# Tuning a minibinder against a Paenibacillus N-acetyltransferase

The target is an N-acetyltransferase from Paenibacillus, and the sequence used here may represent one domain of the protein.

Target sequence: MDRIRKMNVEDASLIAGWQYPEPYDLYSMDGSEEDIAELLNGDYVSARDDEGRLIGFYCTGISARVPGGYEAGIYDDNTLIDFGLGMKPKLTGQGHGVRFVEEGMGYVQTVFPGRGMRLVVAAFNGRAIRVYEKIGFRSICSFISLVNGVETEFICMVNDNAQLAPNTP

The binding site spans helices, loops and a short stretch of strand, with acidic side chains alongside exposed nonpolar and aromatic ones. The binder is an 84-residue minibinder.

Starting sequence: MGKYNNRELTPEEVERIKEIMKKFGLSEEDIQKVLKKIASAENFKAGQVFKRAVKRHSAESGEYEYDDNDEDLLEVFRILYAQN

This is the structural model for those sequences.
Amino acid sequence: MDRIRKMNVEDASLIAGWQYPEPYDLYSMDGSEEDIAELLNGDYVSARDDEGRLIGFYCTGISARVPGGYEAGIYDDNTLIDFGLGMKPKLTGQGHGVRFVEEGMGYVQTVFPGRGMRLVVAAFNGRAIRVYEKIGFRSICSFISLVNGVETEFICMVNDNAQLAPNTP
Amino acid sequence: MGKYNNRELTPEEVERIKEIMKKFGLSEEDIQKVLKKIASAENFKAGQVFKRAVKRHSAESGEYEYDDNDEDLLEVFRILYAQN
Repeated sequence: MDRIRKMNVEDASLIAGWQYPEPYDLYSMDGSEEDIAELLNGDYVSARDDEGRLIGFYCTGISARVPGGYEAGIYDDNTLIDFGLGMKPKLTGQGHGVRFVEEGMGYVQTVFPGRGMRLVVAAFNGRAIRVYEKIGFRSICSFISLVNGVETEFICMVNDNAQLAPNTP
Repeated sequence: MGKYNNRELTPEEVERIKEIMKKFGLSEEDIQKVLKKIASAENFKAGQVFKRAVKRHSAESGEYEYDDNDEDLLEVFRILYAQN
């Protein structure tokens, strides 16, 4: 059973309706046709568990970018792949994070071999930051982006292939 | 309030975005549709609307290759998401 699949309308409709509890509600979509169209834009894949159940998504490129990053200049470096992801709300905070991120990185490495990766994470999300650090991402800067009119701090993190040399798991 | 970026575009910025869409080969009809959607977009959806329109046009042309690293695309995103 394939664990990563091209995004389809059924999965996109489910994902667009996911609701994250405070303080993570900034990650929630609104279930609109625009959100579904975004998920179907070709940049997204669905992620499944061993039983074939939808557990999350990954995306790459412009779709993974955060608006304030443009003014901050982090997207001027075109050598890195922008990496985005979202885990099903009920699965968050239950110890699945490292494996979920590792599987997404494996997908990106298959599609874009030899490229380093960049992600952006809200500064308040210490849980996610610790997961990314454990996997080998490191913070390179922070910037402000507005979310629903509120200034929100984000951290840009990078993981290049030299930093992915064999580890001792 | 629901916009991720509440910035209002100047007429000069709107004209620059139009110029870039014309450069990509979008029809006047499609340009007007995209501008209307951008003007009403909430959260960070304006950039998503623009990107989808350019990707769709690229696929329909058959010879036009969409590139996430296109400097004209980057310029549009800087305009749409400027924070001042």

All structures and binding effects described here are predicted by computation, and none is measured in a laboratory.

At the start, binder helix 3 presents K45, K51, R52 and K55 to an acidic stretch of the target that includes D35, E38 and D43. Helix 4 lays L74, F77 and Y81 across a patch formed by target I62, P67 and Y70. Each round makes one substitution in the running best, initially the starting design, and is compared with it.

## The binder's loops and the acidic stretch

Round 1 tries Q83Y, and computed binding goes down sharply. Binder Q83 lies in the C-terminal loop, where it rests against target E71, hydrogen bonds to it through both backbone and side chain, and also bonds to the backbone of target I144. A bulky tyrosine probably cannot reproduce the geometry of the glutamine amide. The variant cannot be placed reliably on the target, so its contacts are unknown.

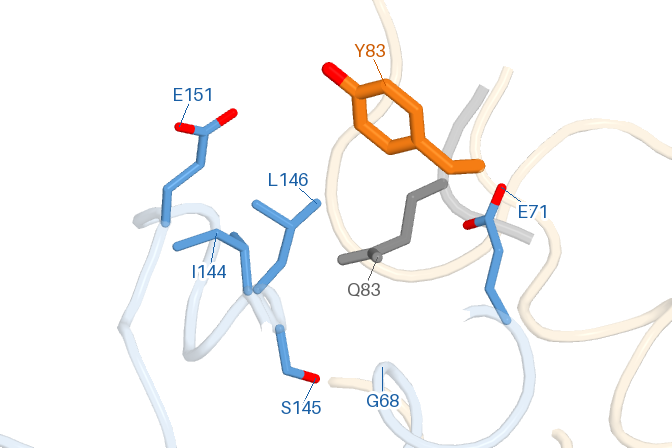
Q83Y near target E71, I144 and L146, with the old side chain in gray, the new one in orange and target residues in blue. These views use one predicted model apiece and draw its polar contacts as dashes; the text follows the consensus of the predictions, so the two can differ.

In round 2, N69L is predicted to destabilize the complex greatly. The loop residue N69 originally sits against target N78, while the leucine variant has no dependable binding mode. Leucine is similar in size but cannot form side-chain hydrogen bonds, so it may suit neither these polar surroundings nor the shape of the binder's loop.

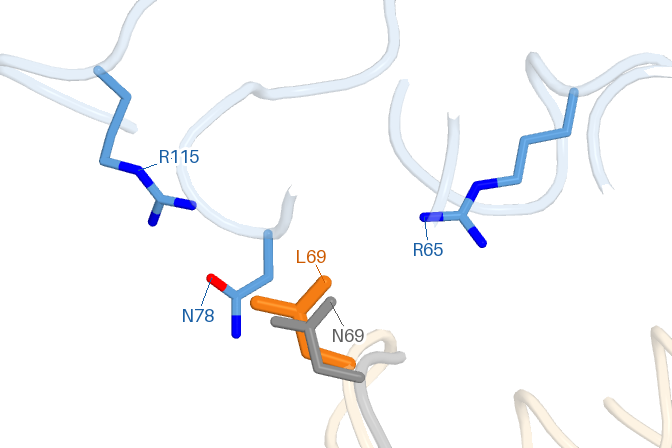
N69L with target R65, N78 and R115.

Round 3 brings K51E, which is far inferior by the score. From helix 3, the lysine forms a salt bridge with target D43, hydrogen bonds to S63 and leans on I62. The variant's placement is uncertain, but a likely explanation is that glutamate brings negative charge to an already acidic surface.

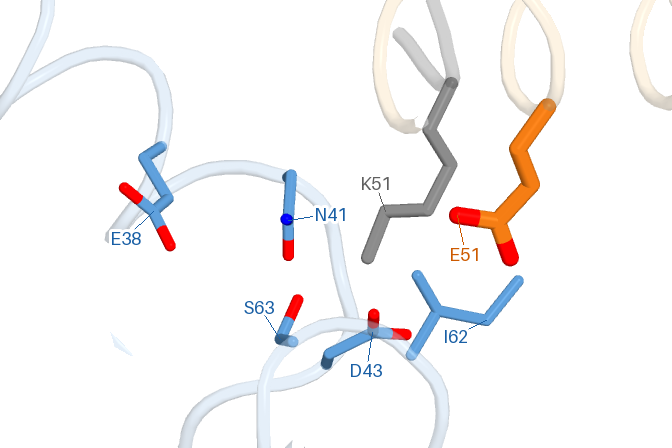
K51E among target E38, D43, I62 and S63.

Q83F, in round 4, is expected to reduce affinity severely. Phenylalanine has no polar side-chain atoms to replace the glutamine's hydrogen bonds with target E71 and I144, and no trustworthy arrangement of the complex emerges. An aromatic ring seems a poor match for this spot, with or without a hydroxyl.

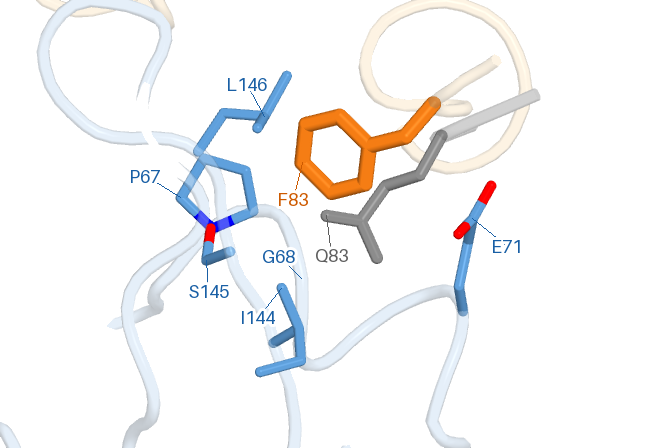
Q83F beside target E71 and the strand from I144 to L146.

With D68G in round 5, computed binding falls steeply. Binder D68 lies against target I62 from a loop, and the glycine variant finds no convincing fit. Removing the side chain takes away contact surface and frees the backbone, either of which could unsettle the loop.

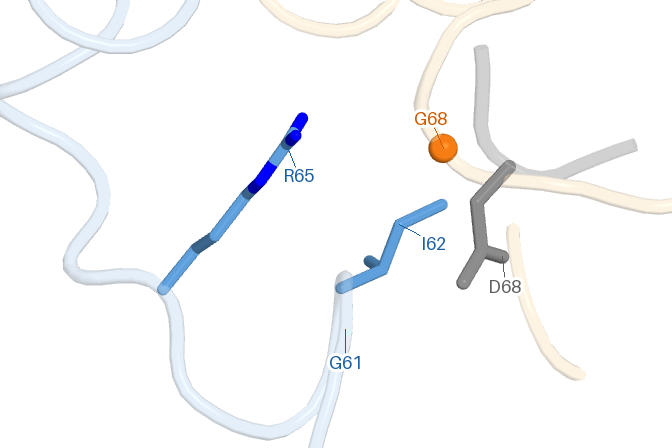
D68G near target G61, I62 and R65.

## Around target P67, Y70 and D76

Round 6 tests F44W, and computed binding is about unchanged. On helix 3, F44 rests on target P67, whereas tryptophan only grazes P67 and D35. Elsewhere, binder K45 gains contact with target E34 and binder Q83 bonds to the backbone of target L146, while binder R52 loses touch with target A37. These shifts may cancel out, and F44 stays.

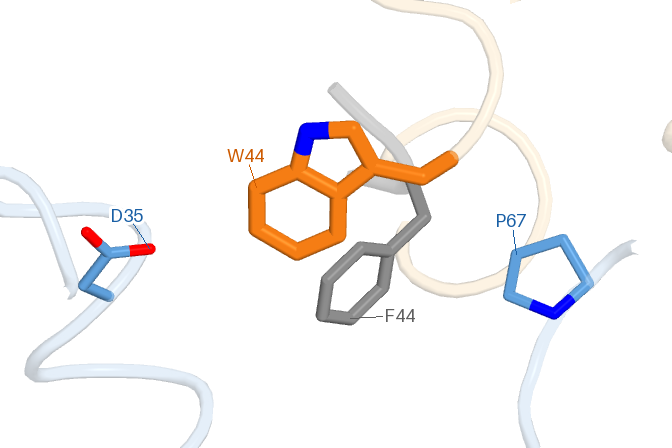
F44W with target D35 and P67.

R78T, the substitution in round 7, is inferior by the score. Binder R78 reaches from helix 4 to form a salt bridge with target D76, but the short, neutral threonine merely brushes target Y70. A new hydrogen bond from binder D68 to the backbone of target I62 apparently does not make up for the missing charge pair.

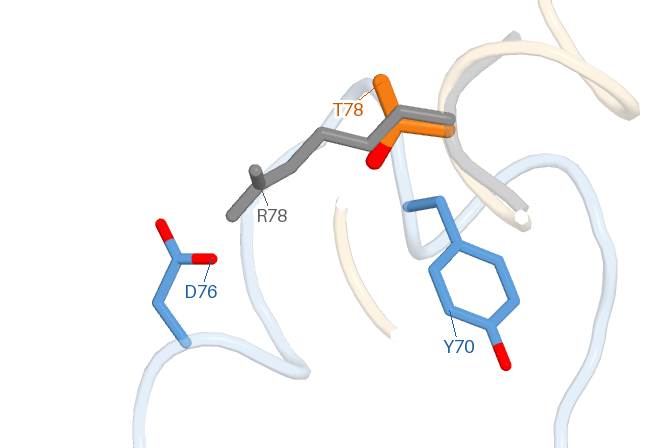
R78T beside target Y70 and D76.

Round 8 makes R78E, which is predicted to destabilize the complex. Glutamate does lie against target Y70, but it puts a negative charge close to target D76, where arginine supplied a positive one. Binder Q83 also loses a hydrogen bond to target E71. Together with the threonine result, this suggests that position 78 benefits from a cation.

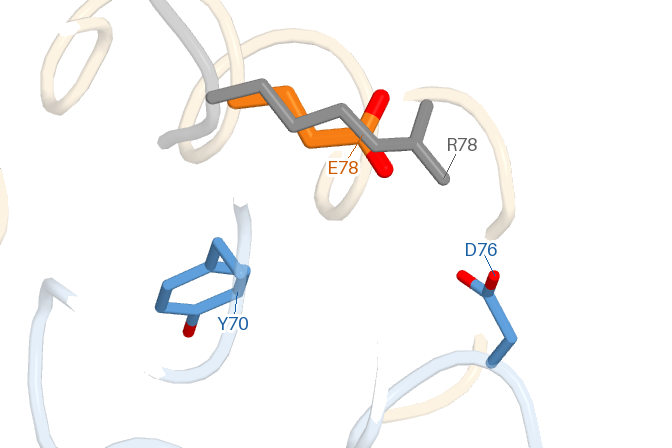
R78E with target Y70 and D76.

In round 9, Y81L sends computed binding far down. The tyrosine on helix 4 covers target P67 and Y70, and with leucine the binder's position becomes unreliable. Flat aromatic rings often fit well against proline and other rings, and a smaller, branched side chain probably cannot span the same surface.

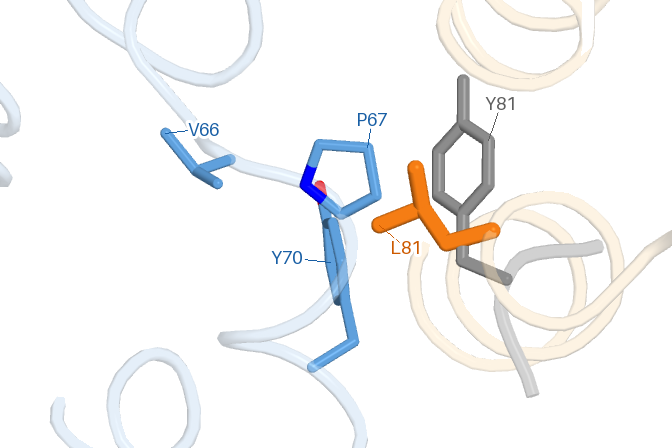
Y81L, with the variant laid onto the earlier design's pose, near target V66, P67 and Y70.

## The strand edge and the helical faces

Round 10 introduces Y4I, which leaves expected affinity about the same. In the binder's N-terminal loop, Y4 makes only glancing contact with target L146 and N148, while isoleucine settles against L146. The closer nonpolar contact brings no clear predicted benefit, so Y4 is retained.

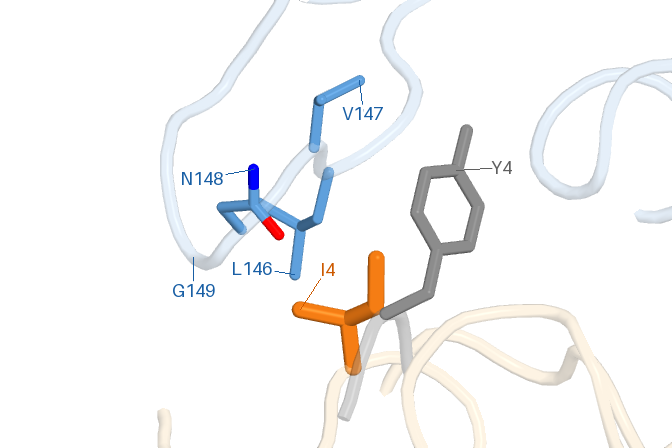
Y4I, with the old binder laid onto the new pose, near target L146, V147 and N148.

Q48T in round 11 is expected to reduce affinity. Glutamine extends from helix 3 to lie along target E38, which threonine hardly reaches. Binder R78 gains contact with target Y70, but the shorter reach at position 48, and perhaps threonine's poorer fit in a helix, appear to matter more.

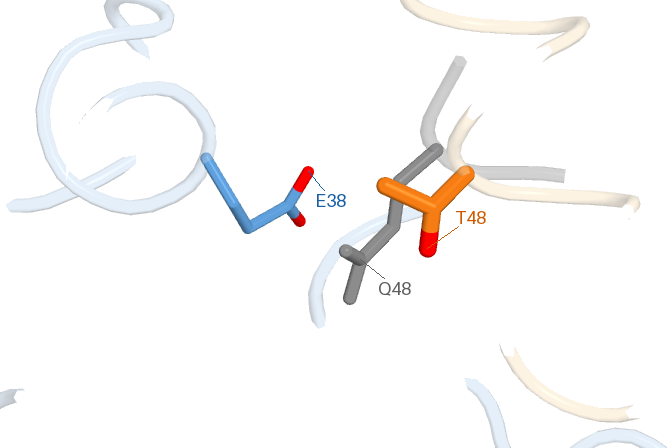
Q48T opposite target E38.

Computed binding also goes down with L74I in round 12. Leucine on helix 4 sits against target Y70, whereas isoleucine only skims R65, Y70 and Y75. Binder R78 picks up contact with target Y70, and binder R52 loses its contact with target A37. Since leucine and isoleucine are isomers, shape is the likely cause: branching next to the backbone seems to fit less snugly here.

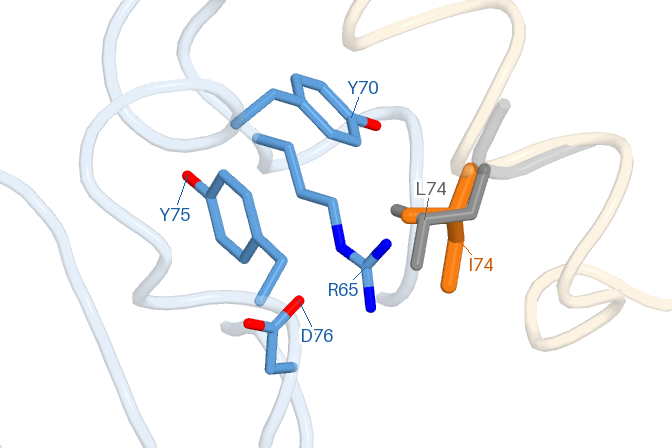
L74I among target R65, Y70 and Y75.

Round 13 tries Q83M, and the variant is far inferior by the score. Methionine resembles glutamine in length and flexibility but lacks the amide that bonds to target E71 and I144, and again the complex cannot be modelled with confidence. Taken with tyrosine and phenylalanine, this points to lost amide hydrogen bonding as a better explanation than bulk alone.

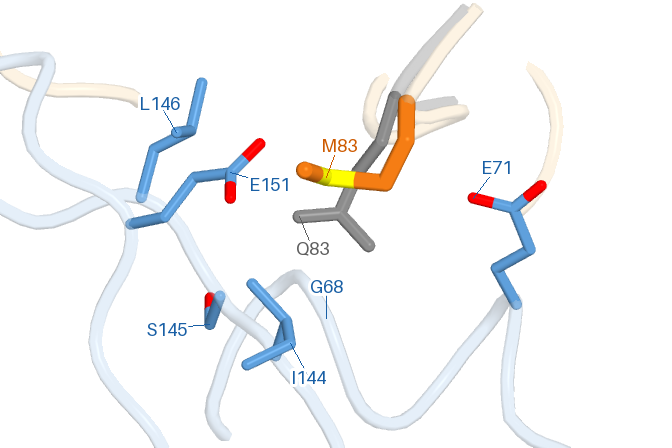
Q83M near target E71, I144 and L146.

In round 14, L73F is predicted to destabilize the complex. Leucine on helix 4 scarcely meets target I62, while phenylalanine makes fuller contact, and binder Q83 gains a bond to the backbone of target L146. Helix 3, however, loses the K45 salt bridge to target D30, the K51 hydrogen bond to target S63 and the R52 contact with target A37. The larger ring may improve its own fit by nudging the neighboring helix out of place.

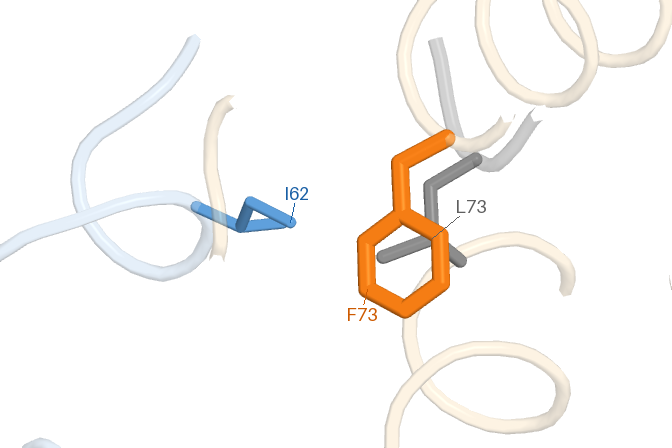
L73F next to target I62.

## Charged and aromatic positions on helices 3 and 4

Round 15 makes R78K, and computed binding goes up. Lysine keeps the salt bridge with target D76 and also lies against target Y70, while binder D68 gains a hydrogen bond to the backbone of target I62. Glutamate also gave the Y70 contact and threonine the D68 bond, so the benefit plausibly comes from adding these while keeping the positive charge. This variant becomes the running best.

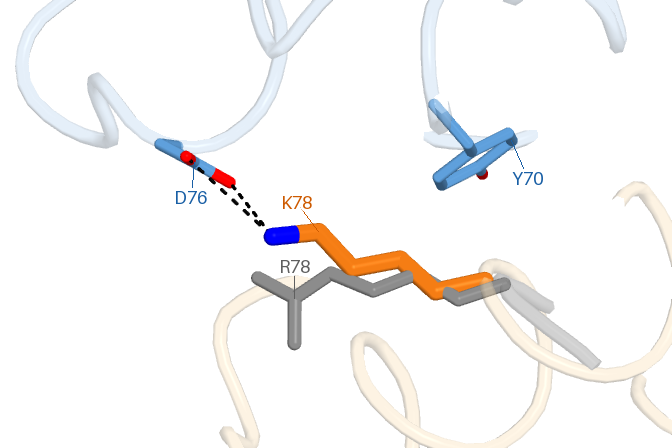
R78K alongside target Y70 and D76.

N43D, added to that design in round 16, is about level by the score. Binder position 43, on helix 3, has no persistent contact with the target as either asparagine or aspartate, which may be why the added charge matters little. The substitution is not carried forward.

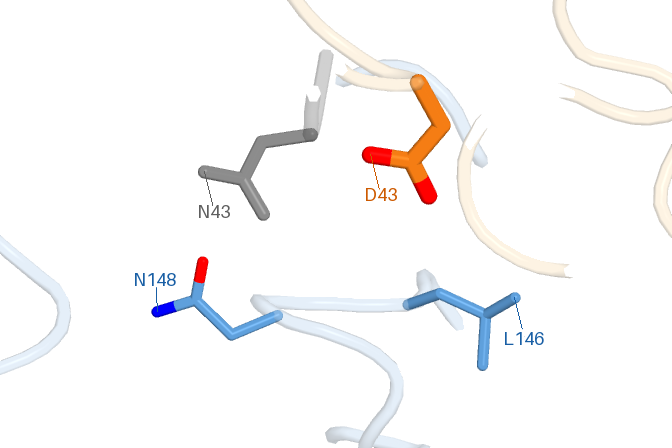
Binder N43D with target L146 and N148.

Round 17 tests Y81F, which is expected to enhance affinity. Phenylalanine covers target P67 and Y70 just as tyrosine does. Relative to the running best, binder R52 gains contact with target N41, and binder K45 loses its salt bridge to target D30. These contacts do not clearly explain the gain. Given the leucine result, one reading is that the ring is needed while its hydroxyl is costly to shield from water. Y81F joins R78K in the running best.

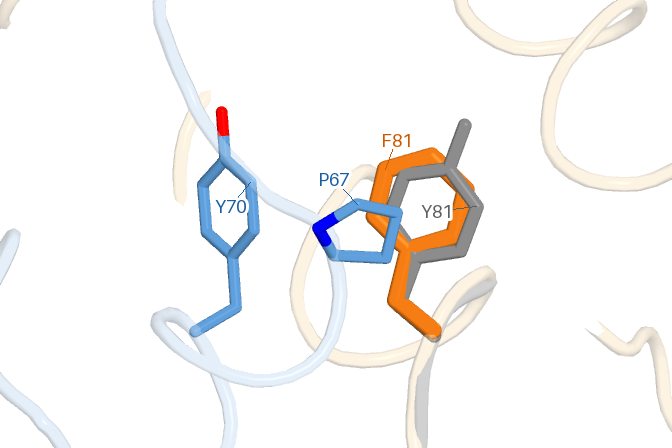
Y81F against target P67 and Y70.

In round 18, K51H is predicted to stabilize the complex, and it is kept. Histidine stays against target I62 but gives up the lysine's salt bridge to D43 and hydrogen bond to S63, so the contacts alone do not account for the improvement. A compact, largely neutral ring may sit more comfortably beside nonpolar I62, without the repulsion that glutamate probably meets from target D43.

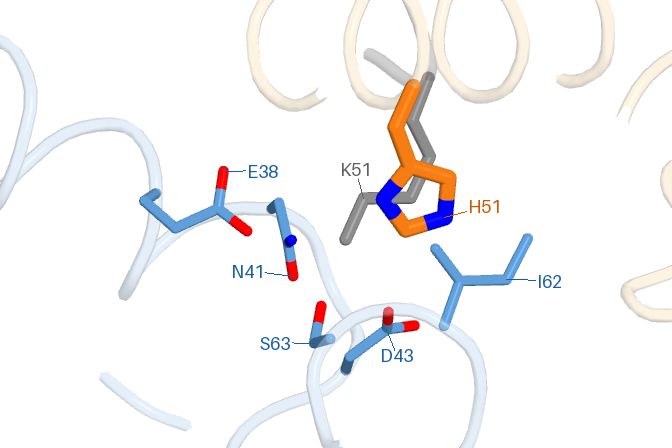
K51H among target E38, D43, I62 and S63.

## The whole interface

The best design overall is R78K+Y81F+K51H, which is far superior to the starting design by the score and has a confidently predicted interface.

Final sequence: MGKYNNRELTPEEVERIKEIMKKFGLSEEDIQKVLKKIASAENFKAGQVFHRAVKRHSAESGEYEYDDNDEDLLEVFKILFAQN

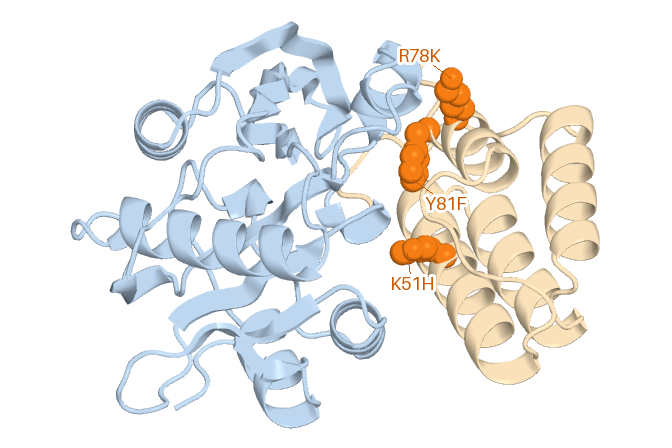
The final complex, with the target in pale blue, the binder in pale orange and the side chains that differ from the start as orange spheres.

The predictions favor a binder whose helix 4 covers target I62, P67 and Y70 with well-fitted nonpolar side chains: leucine at 74, phenylalanine at 81 and the untested F77. Beside them, position 78 does best as lysine, which both touches target Y70 and pairs with D76.

Along the acidic stretch, the final model pairs binder K37, R52 and K55 with target E34, E38 and D43 respectively, although none of these positions is varied. Nearby, the predictions prefer glutamine's reach at binder position 48 and histidine against target I62 at position 51.

In the binder's loops, they favor keeping the polar D68, N69 and Q83, the last of which bonds to target E71 and the backbone of I144 and L146. Binder K3 and N5 add backbone hydrogen bonds to target N148 and L146.

The changes to avoid, by these predictions, are negative charge at binder position 51 or 78, beta-branched residues at 48 or 74, extra bulk at 73, loss of the ring at 81, glycine at 68, and hydrophobic replacements for the amides at 69 and 83.